Student: The target is a YafQ family toxin of a type II toxin-antitoxin system, from Verrucomicrobiota.

Target sequence: MRRLVRTSQFKRDFKKRILIAADEVALADVLDRLVAGAPFEPRHRDHSVKGTRDRIRDCHVKSDLVLLYQIEGDIVILRRLGTHSDLFE

Starting nanobody, numbered sequentially along the chain: QVQLVESGGGLVRTGGSLRLSCAASGSNLFIKEVKWYRQAPGLQREWIATIPLSRPPKYASSVEGRFTGSRENEETVYLYLNNLEPEDTAVYYCEVQGLLSSGTYWGQGTQVTVSS

Modelled complex:
Amino acid sequence: MRRLVRTSQFKRDFKKRILIAADEVALADVLDRLVAGAPFEPRHRDHSVKGTRDRIRDCHVKSDLVLLYQIEGDIVILRRLGTHSDLFE
Amino acid sequence: QVQLVESGGGLVRTGGSLRLSCAASGSNLFIKEVKWYRQAPGLQREWIATIPLSRPPKYASSVEGRFTGSRENEETVYLYLNNLEPEDTAVYYCEVQGLLSSGTYWGQGTQVTVSS
């Protein structure tokens, strides 16, 4: 089982975002899969982020809620959380 | 392992204000919901507030309008105590439910004393 580690930017992203109950459930599912090393579903569209090191990944928690993360051994580093616009524009 | 700490208690005059904090640390702990309780000497523990992750907080009628809960982030929740009265004197506890865990966690409490 992996451990979750949060970056300072992730904490700031999380603080300013108000999650509805459906977002909480979806986020918990994604985090549980990362901790357990379980595969994602197609709807998560898990993929590498271009233009940086291949180790940063993009996961769609919901259609307009994106988690940027990185796996380092038994650690999952949570980097960013927000809309595609917040994170890439 | 999970570490849960209440803090911010102290001695204040009637009409004064305090900010209590409930801070959780742990490898996979996200705060989903915090409930605040208090226990005055010789009395039973009393629920006073529920502060969920995304829904509006709820308050006991005895404190509504005077106490305000807010979420700082996934690890810390505050309870602002305003217009304090001597009957608010108690040990204040937070009970934390994690997003990824079915268990709940309690702190050791923080003392609030309101002088007349």

Tutor: Every structure here is computed, and each verdict on binding is a prediction from the modeled interface, not a measurement.

Student: Estimate whether Leu29→Ala + Pro52→Ser in the nanobody improves, impairs or maintains binding.

Tutor: It likely improves binding, and this variant becomes the parent. In CDR1, Ala29 keeps the backbone hydrogen bond to target Arg6, which needs no long side chain. Position 52, in CDR2, has no steady contact either way. Binder Lys32 gains a salt bridge to target Glu24 and binder Leu53 reaches target Leu19, though a few other contacts go. The loops may settle differently, but neither substitution can be credited alone.

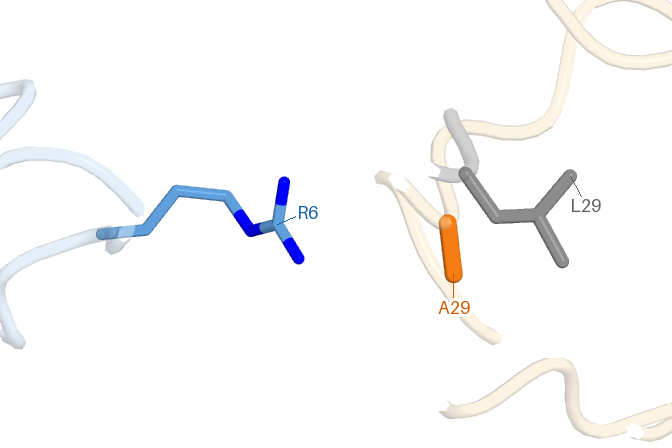
Leu29→Ala beside target Arg6, with the old side chain gray, the new one orange and the target blue. Only one of the repeated predictions is pictured each time, with dashes for its possible hydrogen bonds; some don't hold up in repeat predictions, and the text doesn't count them.

Student: Is Phe30→Leu + Leu100→Glu predicted to strengthen or weaken binding?

Tutor: Predicted to weaken it, so the parent stays. Phe30 in CDR1 rests against target Phe10, Phe14 and Leu31. Leucine keeps both phenylalanines and touches Arg6, but loses Leu31. In CDR3, Glu100 also leaves target Leu31, for Leu4. A smaller side chain and a new charge probably both suit this hydrophobic patch poorly.

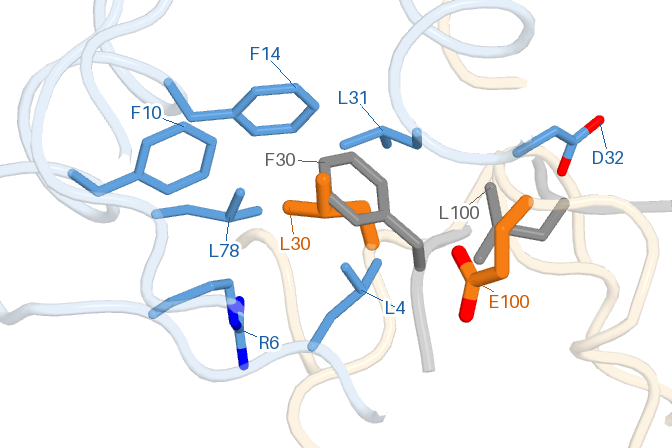
Phe30→Leu + Leu100→Glu among target Leu4, Arg6, Phe10, Phe14 and Leu31.

Student: Is the Leu100→Val variant a weaker or stronger partner for the target?

Tutor: Stronger, the model suggests, and it is the new parent. Leucine contacts target Leu31, whereas valine contacts Leu4, Leu31 and Val35. Its compact, branched shape seems to fit better among these nonpolar side chains.

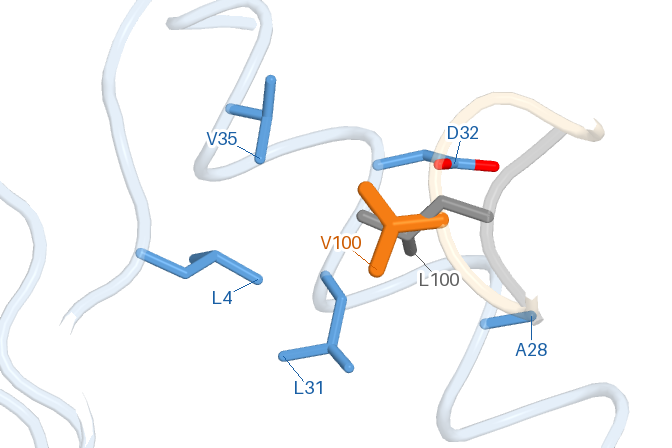
Leu100→Val with target Leu4, Leu31 and Val35.

Student: Does Phe30→Val + Leu99→Met loosen or tighten the binder's grip?

Tutor: It is expected to loosen it greatly, and we keep the parent. No reliable binding arrangement emerges, so there are no new contacts to read. Valine may be too small to cover Phe30's patch, and flexible methionine may not reproduce the fit of CDR3's Leu99 against target Leu27 and Ala28.

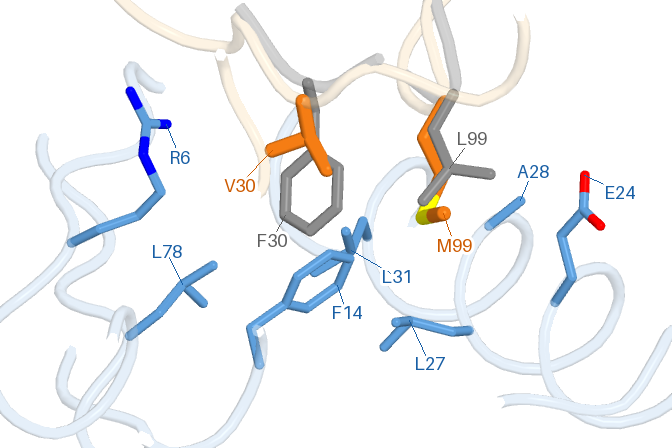
Phe30→Val + Leu99→Met near target Phe14, Leu27, Ala28 and Leu31.

Student: What is your estimate for Ser27→Glu + Ser101→Trp?

Tutor: It likely impairs binding severely, so it is dropped. In CDR1, Glu27 turns a simple contact with target Arg3 into a salt bridge. In CDR3, however, Trp101 loses serine's backbone hydrogen bond to target Asp32 and finds no steady partner. The bulky ring may be the problem, and the new charge pair does not rescue the variant.

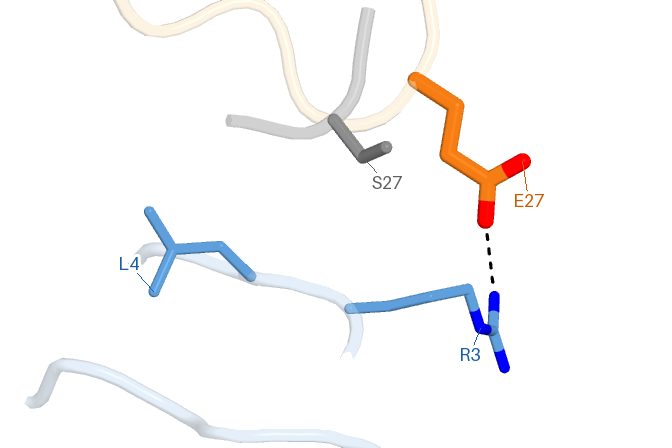
Ser27→Glu beside target Arg3 and Leu4.

Student: Is Asn28→Ser + Leu53→Met predicted to strengthen or weaken binding?

Tutor: Predicted to weaken it sharply, leaving the parent in place. Asn28 in CDR1 hydrogen-bonds to the backbone of target Leu4, while the shorter serine only grazes that strand. Leu53 in CDR2 lies against target Phe14, Leu19 and Glu24, and methionine retains only Glu24. Binder Lys32 loses its salt bridge too. Either loop could account for the drop.

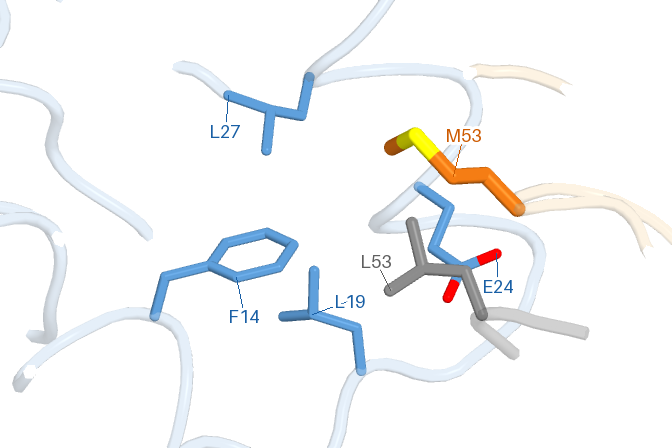
Leu53→Met with target Phe14, Leu19, Glu24 and Leu27.

Student: Does Ser27→Leu make a weaker or stronger partner?

Tutor: Weaker, by prediction, so Ser27 stays. Both residues touch target Arg3. Binder Asn28 gains contacts with target Arg2 and Leu4, while binder Val100 loses target Val35. These exchanges don't clearly explain the decline.

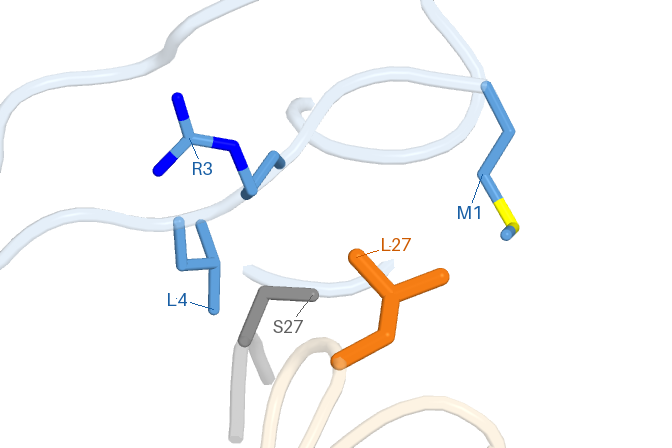
Ser27→Leu near target Met1, Arg3 and Leu4.

Student: What does Asn28→Tyr + Ser101→Thr do to the grip?

Tutor: It tightens the predicted grip, and both substitutions carry forward. Tyr28 trades the hydrogen bond to target Leu4 for one to the backbone of Arg2, and lies against Leu4 and Val35. Thr101 preserves the backbone bond to target Asp32. Binder Gly26 and Ser27 now bond through their backbones to target Arg6, and Ser27 also bonds to Leu4's backbone. Some contacts go, including binder Lys32's salt bridge. Better anchoring of CDR1 is a plausible cause, though threonine may contribute.

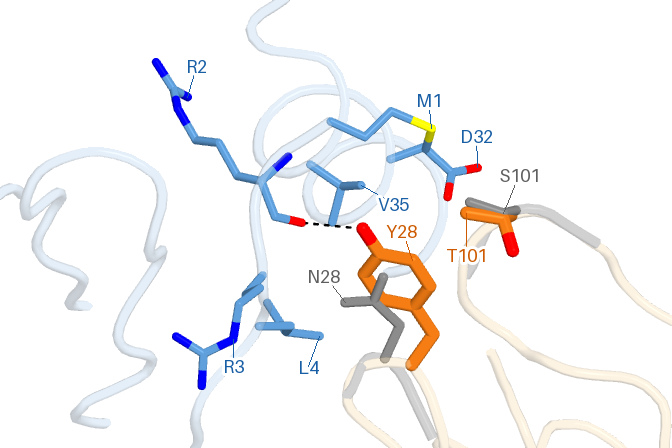
Asn28→Tyr + Ser101→Thr with target Arg2, Leu4, Asp32 and Val35.

Student: Estimate the effect of Ser27→Asp + Ser54→Ile.

Tutor: It likely impairs binding badly, with no trustworthy pose, so the parent stands. Ser27 bonds to the target's strand, and Ser54 in CDR2 touches target Ile20 and hydrogen-bonds to Glu24. Isoleucine has no hydroxyl to offer Glu24, and aspartate cannot donate a side-chain hydrogen bond as serine can. Either could matter.

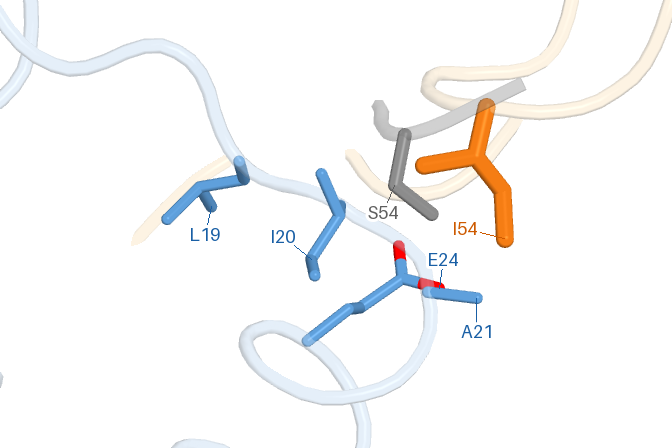
Ser54→Ile near target Leu19, Ile20, Ala21 and Glu24.

Student: Is Gly26→Ser predicted to strengthen or weaken binding?

Tutor: Predicted to weaken it greatly, so glycine is kept. Gly26 meets target Arg6 through its backbone, and with serine the model cannot place the binder confidently. CDR1 may need a backbone shape here that glycine adopts most easily.

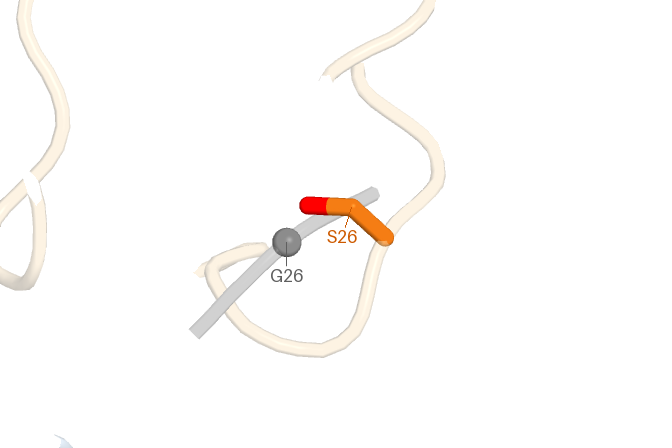
Gly26→Ser, with no target residue close enough to be drawn.

Student: Is the Thr101→Ala variant a weaker or stronger partner?

Tutor: Much weaker, it appears from a prediction with no dependable pose, and Thr101 remains. Its bond to target Asp32 uses the backbone, which alanine also has, so that contact alone doesn't explain the loss. Serine and threonine both support the bond, hinting that a small hydroxyl side chain helps position the loop.

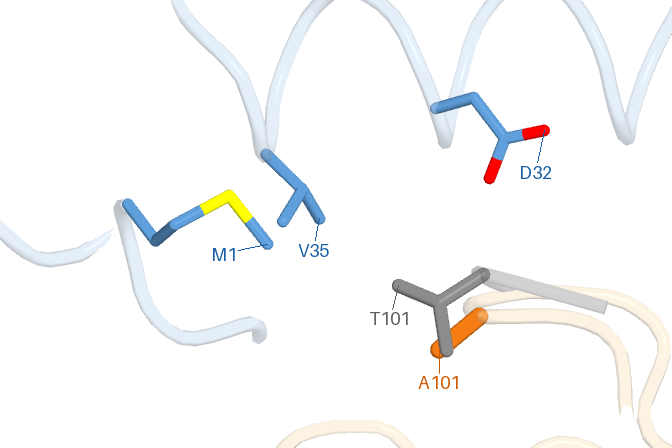
Thr101→Ala near target Met1, Asp32 and Val35.

Student: Does Tyr28→Ser + Val100→Ile loosen or tighten the grip?

Tutor: It loosens the modeled grip considerably and is set aside. Ile100 contacts target Leu31 just as valine does. Ser28 merely brushes target Val35, giving up tyrosine's contacts with Arg2 and Leu4, and the hydrogen bonds from binder Gly26 and Ser27 vanish. That points toward position 28, without clearing isoleucine.

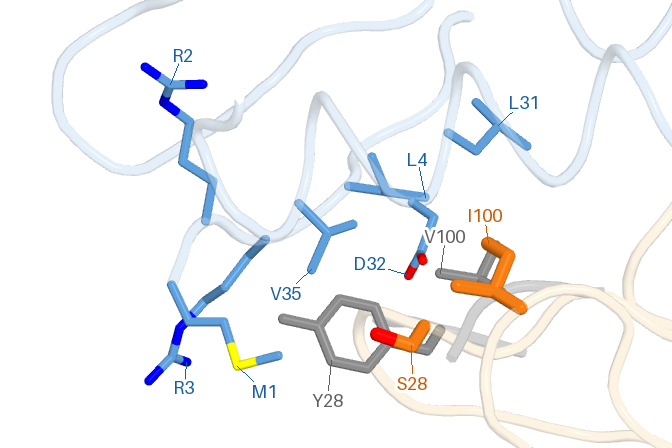
Tyr28→Ser + Val100→Ile with target Arg2, Leu4, Leu31 and Val35.

Student: How would you estimate Tyr28→Phe + Ser54→Val?

Tutor: It likely impairs binding heavily, so the parent is unchanged. Phe28 sits against target Arg6 instead of Arg2, Leu4 and Val35, and binder Gly26 and Ser27 again lose their bonds. Val54 leaves target Ile20 and Glu24 and scarcely reaches Val25. Each substitution removes a hydroxyl from a hydrogen-bonding residue, and we cannot tell which costs more.

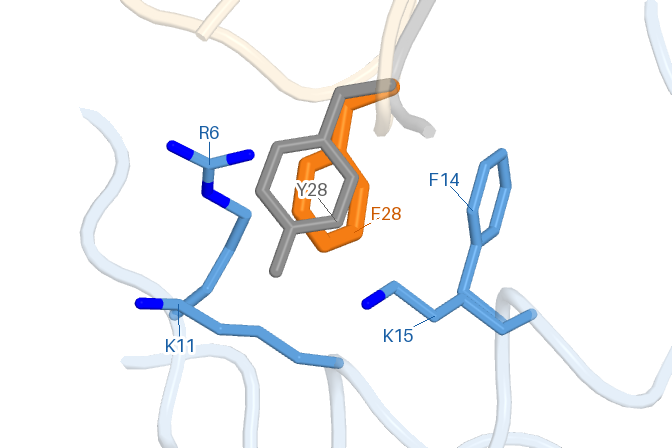
Tyr28→Phe near target Arg6, Lys11, Phe14 and Lys15, with the old binder laid onto the new pose.

Student: Is Leu99→Tyr predicted to strengthen or weaken binding?

Tutor: Predicted to weaken it drastically, and leucine stays. Leu99 fits against Leu27 and Ala28 on a target helix, whereas tyrosine yields no credible complex. Together with the methionine variant, this suggests a site particular about shape.

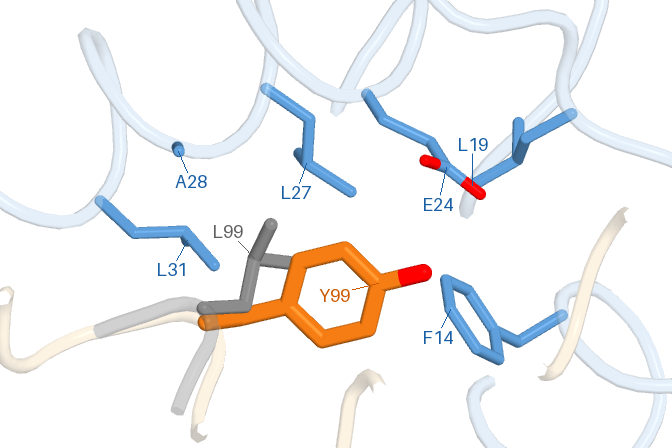
Leu99→Tyr near target Phe14, Glu24, Leu27 and Ala28.

Student: Does Tyr28→Val + Phe30→Trp give a weaker or stronger partner?

Tutor: A weaker one, as computed, so we keep the parent. Trp30 retains phenylalanine's contacts and adds target Leu4 and Leu78. Of tyrosine's partners, Val28 keeps only target Val35. Binder Gly26 and Ser27 lose their bonds to target Arg6, although Ser27 now pairs backbone to backbone with Leu4. Tryptophan seems to fit, but its extra contacts may not repay the loss of tyrosine.

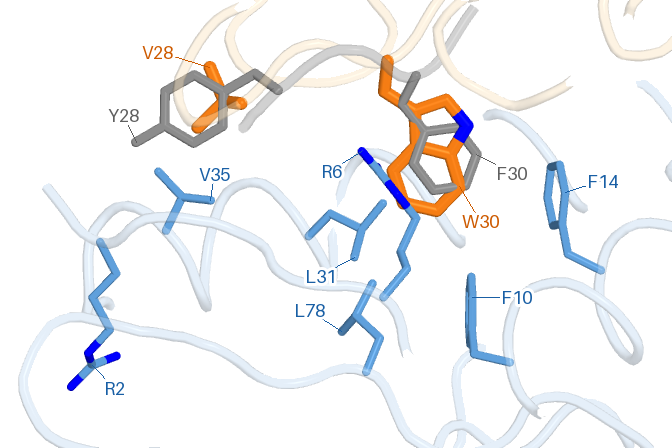
Tyr28→Val + Phe30→Trp with target Arg2, Arg6, Phe10, Phe14, Val35 and Leu78.

Student: What does Phe30→Ser do to the grip?

Tutor: It is expected to weaken it profoundly, and Phe30 stays. Without the ring against target Arg6, Phe10, Phe14 and Leu31, no convincing pose forms. This single substitution supports a need for hydrophobic bulk: leucine and tryptophan variants retain a pose, while valine and serine variants do not.

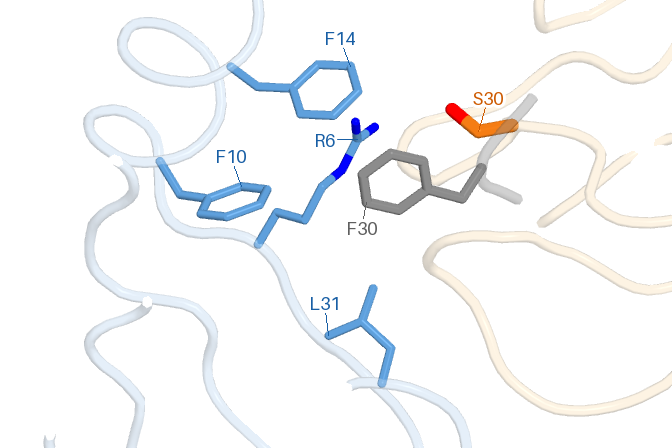
Phe30→Ser with target Arg6, Phe10, Phe14 and Leu31.

Student: Estimate whether Ala29→Val + Ser54→Thr improves, impairs or maintains binding.

Tutor: It likely impairs binding greatly and is not kept. Val29 loses the backbone bond to target Arg6. Thr54, despite its hydroxyl, leaves target Ile20 and Glu24 and just skims Val25. The whole binder shifts, moving its Phe30 onto target Glu24 and Ala28 and breaking the bonds from its Gly26 and Ser27. Branching next to the backbone may be awkward at either site.

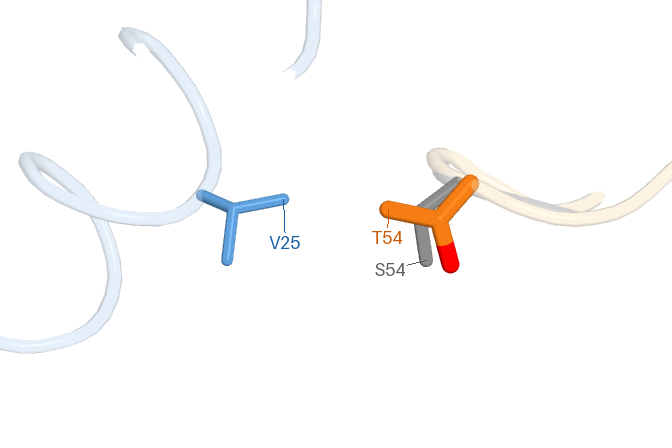
Ser54→Thr near target Val25, with the old binder laid onto the new pose.

Student: Which design is best overall?

Tutor: The parent carrying Asn28→Tyr + Leu29→Ala + Pro52→Ser + Leu100→Val + Ser101→Thr. Its predicted binding is far better than the starting nanobody's, with moderate confidence in the interface.

Final sequence: QVQLVESGGGLVRTGGSLRLSCAASGSYAFIKEVKWYRQAPGLQREWIATISLSRPPKYASSVEGRFTGSRENEETVYLYLNNLEPEDTAVYYCEVQGLVTSGTYWGQGTQVTVSS

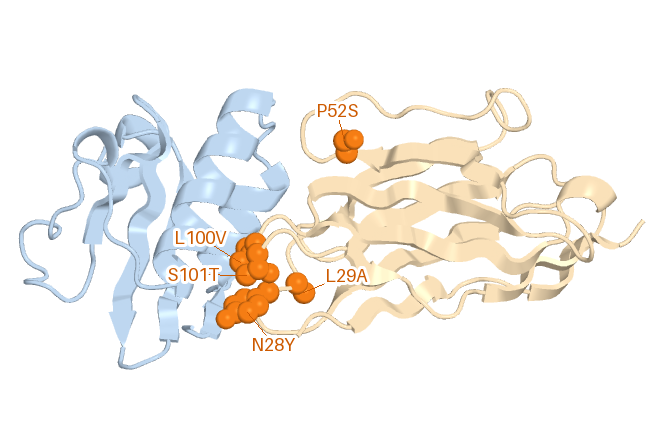
The final complex, with the target pale blue, the binder pale orange and side chains that differ from the start as orange spheres.

Student: What does this target want from a binder?

Tutor: The predictions favor a CDR1 that hydrogen-bonds along the target from Arg2 to Arg6, using Gly26, Ser27, Tyr28 and Ala29, and a large hydrophobic residue like Phe30 against target Phe10, Phe14 and Leu31. In CDR3, they favor nonpolar Leu99 and Val100 on the target helix, and a small hydroxyl residue at 101 near target Asp32. In CDR2, they favor Leu53 against target Phe14 and Leu19, and Ser54 bonding to target Glu24. The framework's Glu72, Glu74 and Glu75 form salt bridges with target Arg6, Lys11 and Lys15, though no variant tests them.

They argue against shrinking Phe30, enlarging Gly26, Ser27 or Leu99, and putting alanine at 101. On the weaker evidence of paired substitutions, they also disfavor replacing Tyr28 or Leu53, branching at 54, and a charge at 100.